# Mutating an antibody Fv against CutA

The antibody covered a largely acidic patch of strands and loops, with exposed aromatic rings, on the divalent-cation tolerance protein CutA from Methanolinea sp. All structures and changes in binding were computed, not measured.

Target: MGSMQQEPVVILVTAGREEAAAIARTLVSEGCAACVNIIDVTSFYRWKGELCEDPEQLLIIKTTRDQSDATISRVRELHSYDLPEMILLPVVGGYLPYLQWFCDEVRR

Starting Fv: VH: QVQLQQWGAGLLKPSETLSLTCGVYGESISKYYWSWVRQPPGKRLEWIGEIFRTRRTIYHPSLKSRVTISLDMSKNQFSLNLTSVTAADTAVYFCARGANPNYLRTDPWGQGTLVTVSS VL: DIQMTQSPSFVSASVGDRVTITCRASQGISILLAWYQQKPGKAPKLVIYAVSNLQSGVPSRFSGSGSGTEFTLTISSLQPEDFATYYCQHSDVYSSFGQGTKLEIK

Folding the sequences together gives this model.
């Protein structure tokens, strides 16, 4: 076990502009995440042979490893997409006082 | 909840143009892709084509020369025109919300319109 | 263009039976494979989308599975209201439907 009680992780989720803020607000208010950043993005992908280009928003969800499954499940409930992008990333280090606050807030 | 209702003339003579309209209620037409499907009496469903929210269209190759699908944003409607009809175009025609990258299903469907092309 | 072939074309079964309908694609297809129930004089009703996802309001006795070129719709315990014709559909650049399977209840 490292010096931290919980392992910090980041979950990346892409959502439409009309729902990203609501998802972020719910995750923080329910204690699933310590913080959620929202960034405007442009998504490029293929659909039925066509190159698509859509404005969307990326949610950067800061949570702990032990809450990540519950957070992903909660996002699925809140998200309108049938197949939402949700990618879990480990936090391998950082500014320790922030990481400590980060992990402590998720417990709430 | 999205609901679709469709209308248009159901009896045509050979060489006329089939024209059907589908009204979209409960959502903006600009958020989704929209399809037309037909079913000749006693036969399988036949996909006709689809219009993207960008107004790009894809049509079944067998119908491409005769079919036009259009959006009307101001009325929240989309339409089907099929030119130079023959008896082979007799079918029940359905509008439907088509799958898109964010909504992986074709649902809901309109109520259907029987179009009969006389001999 | 991808051809969809359903089997069997016709099923006669009793209430409570397990029924399986198969849909085969002429080549591998994406996850955009759906199943519809259609009753006479009605529009198709979505049952399963994206291979295995149950549409809202559809009873849990319906399930879908498959990958690549072979897909199935299963009704685990047939009910009288399940009498209908069932169609599979793939959606790629173009879309096409299977020829249908008529399910009759004895």
């Amino acid at each position: 076990m490292g010096s931290m009680q919980q392992e910090p992780v980041v979950i990346l989720v892409t959502a439409g502009r009309e729902e990203a803020a609501a998802i972020a607000r719910t995750l923080v208010s329910e204690g699933c995440a310590a913080c959620v950043n929202i960034i405007d993005v442009t998504s490029f992908y293929r659909w039925k042979g066509e190159l698509c280009e859509d404005p969307e928003q990326l949610l950067i969800i800061k949570t702990t490893r032990d809450q990540s499954d519950a957070t992903i499940s909660r996002v699925r409930e809140l998200h309108s997409y049938d197949l939402p992008e949700m990618i879990l990333l480990p936090v391998v280090g950082g500014y320790l006082p922030y990481l400590q606050w980060f992990c402590d807030e998720v417990r709430r | 909840q999205v609901q679709l209702q469709q209308w248009g003339a159901g009896l045509l003579k050979p060489s006329e143009t089939l024209s059907l309209t589908c009204g979209v209620y409960g959502e903006s037409i600009s958020k989704y892709y929209w399809s037309w499907v037909r079913q000749p009496p006693g036969k399988r469903l036949e996909w006709i084509g689809e219009i993207f929210r960008t107004r790009r269209t894809i049509y079944h190759p067998s119908l491409k020369s005769r079919v036009t699908i259009s959006l009307d944003m101001s009325k929240n409607q989309f339409s089907l025109n099929l030119t130079s009809v023959t008896a082979a175009d007799t079918a029940v025609y359905f509008c439907a919300r088509g799958a898109n990258p964010n909504y992986l299903r074709t649902d809901p469907w309109g109520q259907g319109t029987l179009v009969t092309v006389s001999s | 263009d991808i051809q969809m072939t359903q089997s069997p074309s016709f099923v006669s079964a009793s209430v409570g039976d397990r029924v399986t309908i198969t849909c085969r694609a002429s080549q591998g297809i994406s996850i955009l494979l759906a199943w519809y129930q259609q009753k006479p004089g009605k529009a198709p009703k979505l049952v399963i989308y994206a291979v295995s996802n149950l549409q809202s309001g559809v009873p849990s006795r319906f399930s879908g599975s498959g990958s690549g070129t072979e897909f199935t719709l299963t009704i685990s315990s047939l009910q009288p209201e399940d009498f209908a014709t069932y169609y599979c559909q793939h959606s790629d650049v173009y879309s096409s439907f299977g020829q249908g399977t008529k399910l009759e209840i004895k």

Numbering is sequential along each chain. Antibody residues are marked heavy or light, and the rest are CutA's.

Initially, heavy Tyr33, heavy Pro101, heavy Leu104 and light Leu32 surrounded target Trp47, while salt bridges reached target Lys48, Glu50, Asp54 and Asp82. Each mutant was built on the best design so far, called the reference, and compared with it.

## Heavy P101R and N102K

Once heavy P101R and N102K were present in CDR-H3, the predicted hold on CutA tightened, and this mutant became the reference. The arginine kept proline's packing against Tyr45 and Trp47 and added a hydrogen bond to the Leu83 backbone. The lysine retained asparagine's contacts with Tyr81 and Asp82 and formed salt bridges to Asp54 and Glu56. Long, positive side chains probably suited this acidic surface, though neither was tested alone.

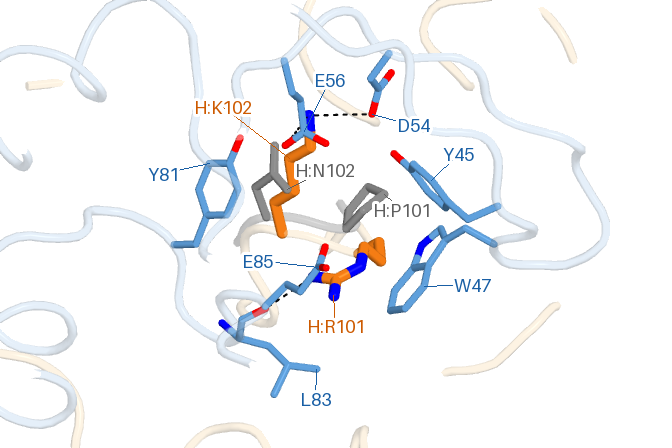
Heavy P101R and N102K near Tyr45, Trp47, Asp54 and Glu56, with old side chains gray, new ones orange and target residues blue. Each close-up shows one of several predicted models, with close polar atoms joined by dashes; some don't hold up in repeat predictions, and the text doesn't count them.

## Heavy F52H and N100M, light V93Y

With heavy F52H and N100M and light V93Y, predicted binding went down. The histidine lost phenylalanine's packing against target Glu50, and heavy Arg101 traded its Leu83 hydrogen bond for a Glu56 salt bridge. The other two mutated positions kept their contacts.

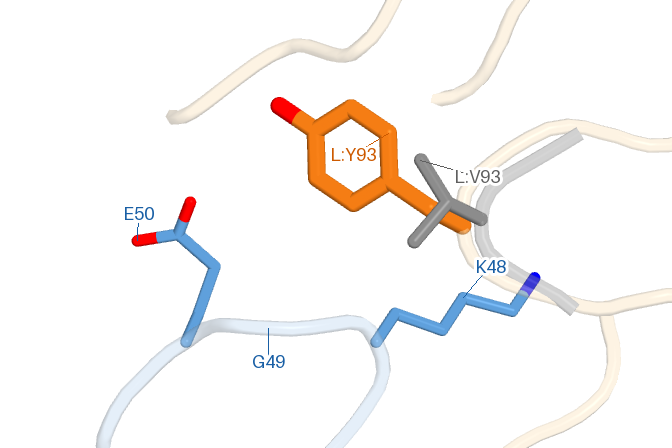
Light V93Y beside target Lys48, Gly49 and Glu50.

## Heavy K102R and R105L, light D92Y

The thing to know about heavy K102R and R105L with light D92Y is that they greatly weakened the modelled interaction. No reliable complex emerged. Leucine could not replace the salt bridge from heavy Arg105 to Asp82, which may have contributed.

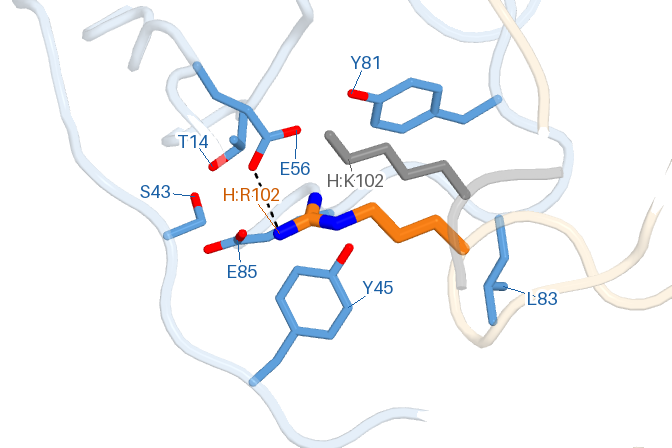
Heavy K102R near Tyr45, Glu56 and Tyr81.

## Heavy N100M, L104W and R105H

Introducing heavy N100M, L104W and R105H brought a steep decline in predicted binding and left the docking uncertain. Tryptophan may have crowded the leucine's place among Trp47, Asp82 and Leu83, and a mostly neutral histidine would pair poorly with Asp82.

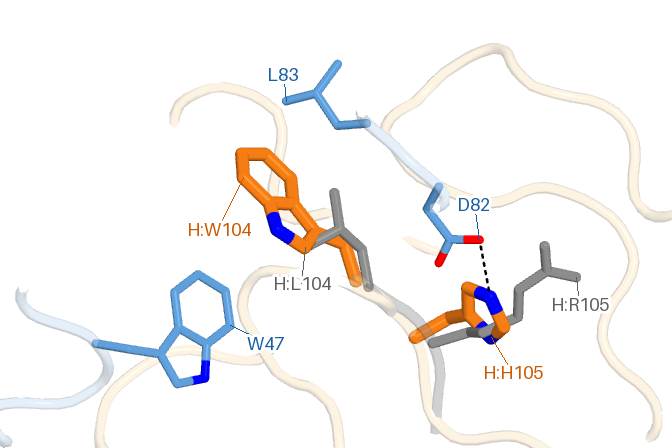
Heavy L104W and R105H with Trp47, Asp82 and Leu83.

## Heavy T54R, R101M and K102I

When heavy T54R, R101M and K102I entered the reference, computed binding was much weakened. The Fv could not be placed with confidence. I suspect the two hydrophobic replacements, which could not supply the side-chain bonds to Leu83, Asp54 and Glu56.

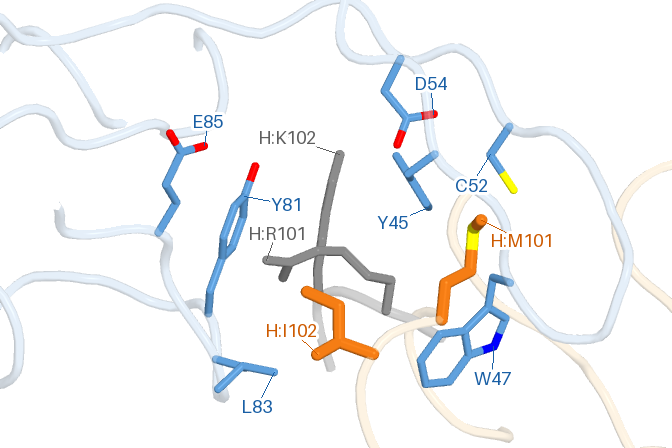
Heavy R101M and K102I, laid onto the reference pose, near Tyr45, Trp47 and Asp54.

## Heavy Y33L

With heavy Y33L in place, CutA was engaged better in the model, and the mutation was carried forward. This CDR-H1 tyrosine had rested against Trp47, which leucine only grazed. Meanwhile heavy Phe52 gained packing against Cys52, and heavy Lys102 a backbone hydrogen bond with Leu83. The smaller side chain perhaps let neighboring loops settle closer.

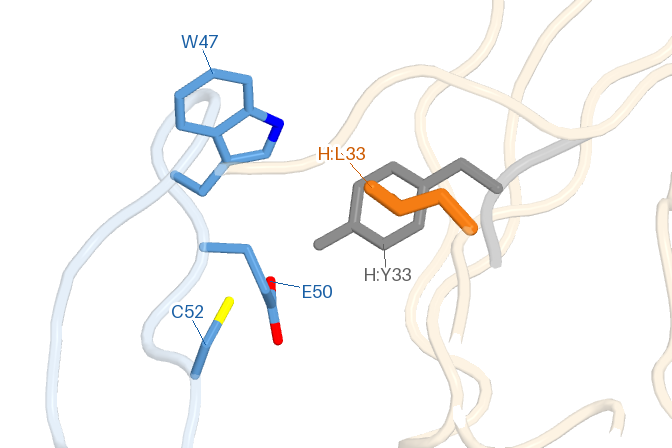
Heavy Y33L near target Trp47, Glu50 and Cys52.

## Heavy R101P, K102D and Y103H

Once heavy R101P, K102D and Y103H were present, the predicted hold loosened sharply, with no dependable structure. Aspartate would have brought negative charge to where lysine paired with Asp54 and Glu56, so repulsion was a plausible contributor.

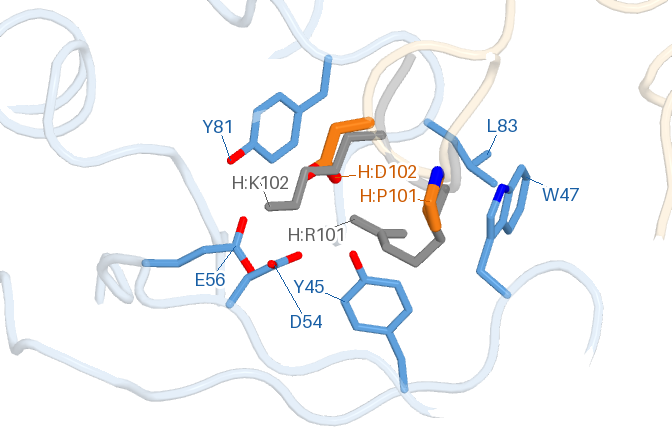
Heavy R101P and K102D near Trp47, Asp54 and Glu56.

## Light L32Y

What happened with light L32Y was that predicted binding fell a long way. Both side chains lay against Trp47 from CDR-L1, but the Cys52 and Leu83 contacts gained with heavy Y33L disappeared. The larger ring may have shifted how the Fv sat.

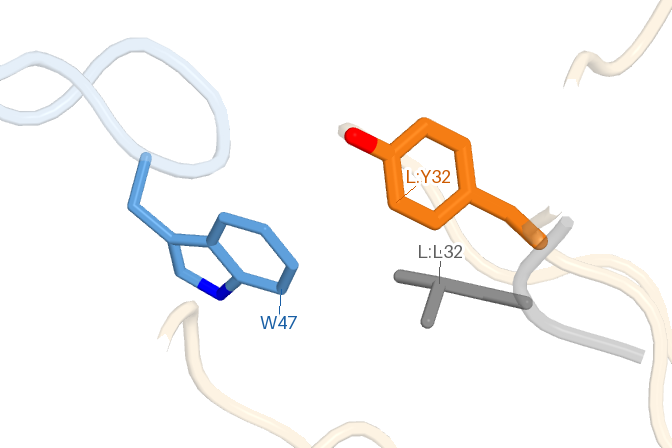
Light L32Y beside Trp47.

## Heavy K102I, light S91A and D92N

Heavy K102I with light S91A and D92N severely weakened the computed interaction. The geometry was unreliable, but isoleucine could not keep the salt bridges to Asp54 and Glu56, and alanine lacked the hydroxyl of light Ser91, which had bonded to Lys48.

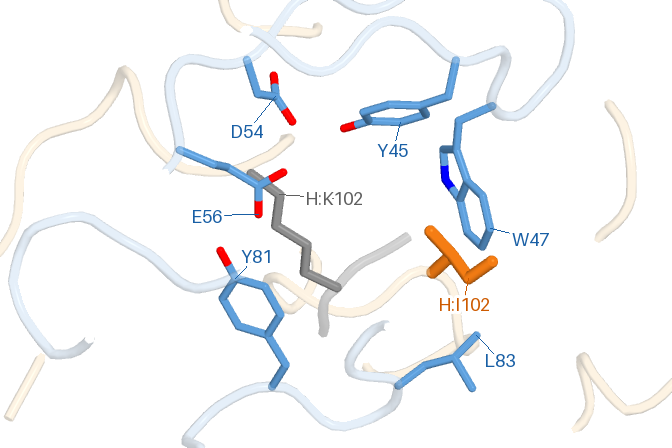
Heavy K102I, laid onto the reference pose, near Asp54, Glu56 and Tyr81.

## Heavy L104R

Introducing heavy L104R gave a large drop in predicted binding, with no trustworthy placement. The leucine had nestled against Trp47, Asp82 and Leu83. Even with an aspartate nearby, this spot apparently needed compact hydrophobic packing more than another charge.

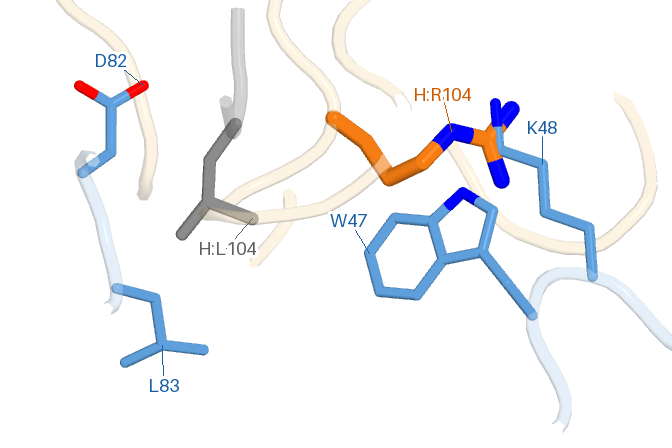
Heavy L104R, laid onto the reference pose, near Trp47, Asp82 and Leu83.

## Heavy R53E and R56I

When heavy R53E and R56I were introduced into CDR-H2, predicted binding was essentially unchanged, and the reference stood. The glutamate gave up a hydrogen bond to the target Glu53 backbone and sat near the like-charged Asp54. The isoleucine kept the packing against target Glu50 without the salt bridge. These charges seemed to matter little.

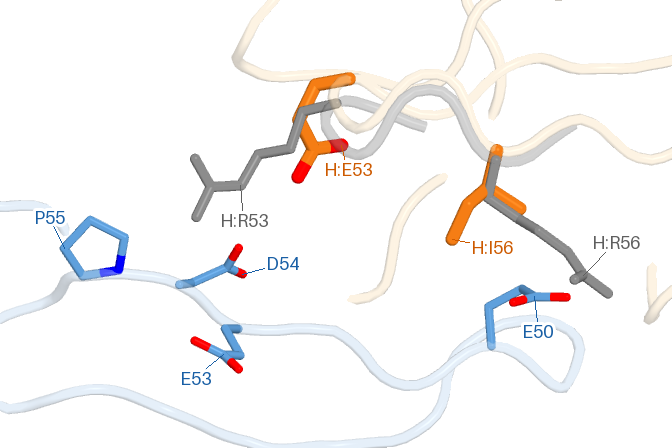
Heavy R53E and R56I near target Glu50, Glu53 and Asp54.

## Heavy F52L and R101K

With heavy F52L and R101K in place, modelled engagement was worse than the reference's. The leucine still met target Glu50 but lost Cys52. The lysine lay against Tyr45 and Trp47 without arginine's hydrogen bond to Leu83, suggesting that charge alone was not enough.

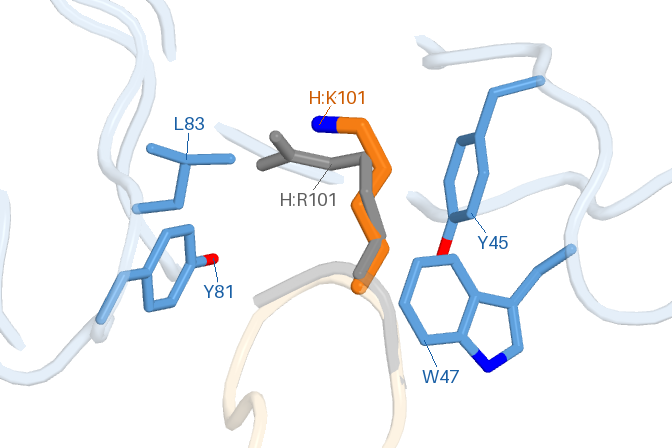
Heavy R101K among Tyr45, Trp47, Tyr81 and Leu83.

## Heavy K31H and Y103N, light V93Q

Once heavy K31H and Y103N and light V93Q were present, the predicted grip loosened greatly. The histidine lost a salt bridge to Glu18, and the glutamine only brushed Lys48. The asparagine gave up tyrosine's hydrogen bond to Ser80 and its packing against Ser80 and Tyr81. Any of these could have contributed.

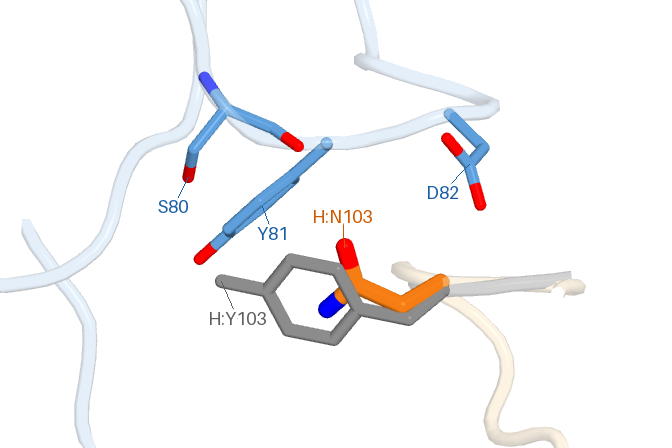
Heavy Y103N beside Ser80, Tyr81 and Asp82.

## Heavy Y103T, light V93W

What happened with heavy Y103T and light V93W was that computed binding went far down. The tryptophan reached Gly49 as well as Lys48, but the threonine scarcely met Ser80 and lost Tyr81. Removing the ring of heavy Tyr103 again looked costly.

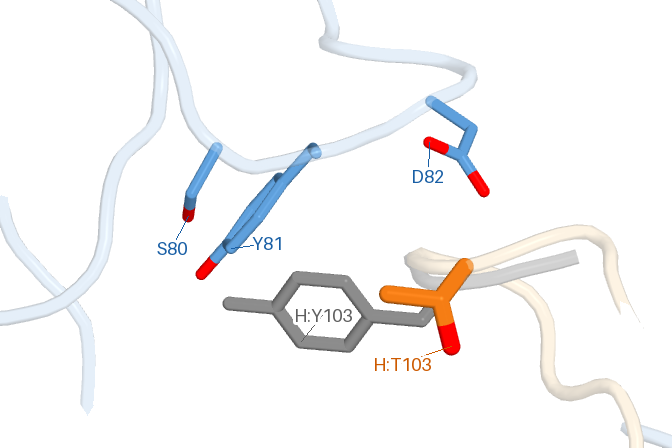
Heavy Y103T beside Ser80, Tyr81 and Asp82.

## Heavy R55G and N100T, light V93K

The thing to know about heavy R55G and N100T with light V93K is that they strengthened the predicted interaction, giving a new reference. Their own contacts did not explain it. Heavy position 55 still had no steady partner, heavy position 100 still grazed Trp47, and the lysine touched Lys48 less than valine had. Heavy Arg105 gained packing and a backbone hydrogen bond with Asp82, so the effect may have been indirect.

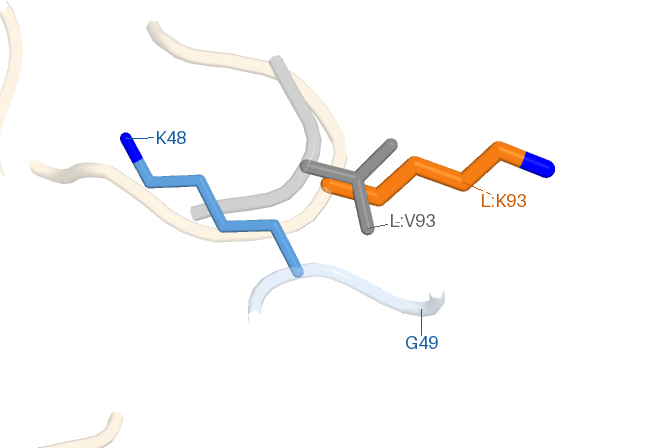
Light V93K near Lys48 and Gly49.

## Heavy R101K, light I31Y

Introducing heavy R101K and light I31Y produced a decline in predicted binding. The tyrosine only skimmed Trp47 and Leu83. The lysine again missed arginine's bond to Leu83, and the backbone bonds from heavy Lys102 to Leu83 and heavy Arg105 to Asp82 went too.

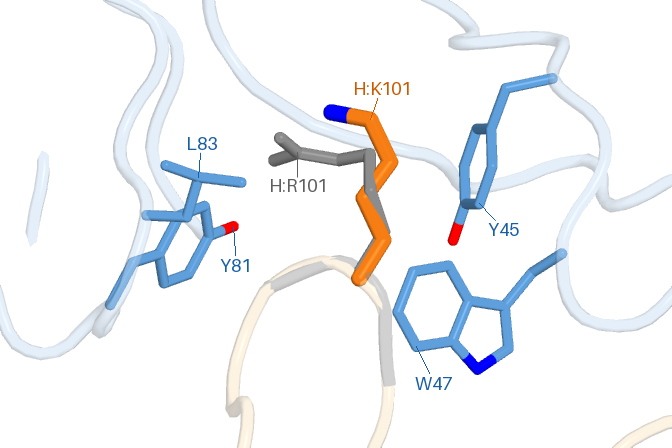
Heavy R101K near Tyr45, Trp47 and Leu83.

## Heavy F52I and Y103F

When heavy F52I and Y103F entered the reference, modelled binding was weakened. The isoleucine lost the packing against target Glu50 and Cys52. The new phenylalanine stayed against Ser80 and Tyr81 but, lacking a hydroxyl, made no hydrogen bond to Ser80. Either loss might have been responsible.

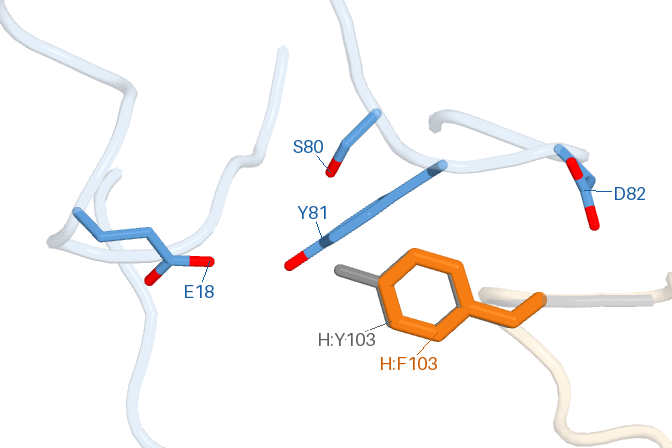
Heavy Y103F near Glu18, Ser80 and Tyr81.

## What CutA wants from a binder

The best design carried heavy Y33L, R55G, N100T, P101R and N102K with light V93K. It was predicted to bind far better than the start, through a confidently modelled interface.

Final Fv: VH: QVQLQQWGAGLLKPSETLSLTCGVYGESISKYLWSWVRQPPGKRLEWIGEIFRTGRTIYHPSLKSRVTISLDMSKNQFSLNLTSVTAADTAVYFCARGATRKYLRTDPWGQGTLVTVSS VL: DIQMTQSPSFVSASVGDRVTITCRASQGISILLAWYQQKPGKAPKLVIYAVSNLQSGVPSRFSGSGSGTEFTLTISSLQPEDFATYYCQHSDKYSSFGQGTKLEIK

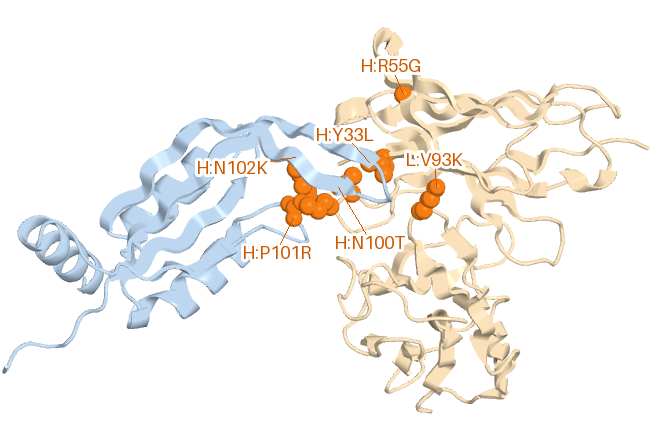
The final complex, with CutA pale blue, the Fv pale orange and side chains that differ from the start as orange spheres.

The predictions favored an interface carried by CDR-H3, its backbone bonded to Asp82 and Leu83. They preferred heavy Arg101, lying against Tyr45 and Trp47 and bonding to Leu83, and heavy Lys102, pairing with Asp54 and Glu56. Heavy Tyr103 supplied a ring and hydroxyl at Ser80 and Tyr81, heavy Leu104 hydrophobic packing against Trp47, and heavy Arg105 a countercharge for Asp82. Around that loop, they favored leucine over tyrosine at heavy 33 and light 32, and phenylalanine at heavy 52.

They argued against extra bulk beside Trp47, arginine at heavy 104, a small side chain at heavy 103, and loss of positive charge at heavy 101, 102 or 105. Only heavy 33, heavy 104 and light 32 were mutated alone, so the other preferences were inferred from combinations.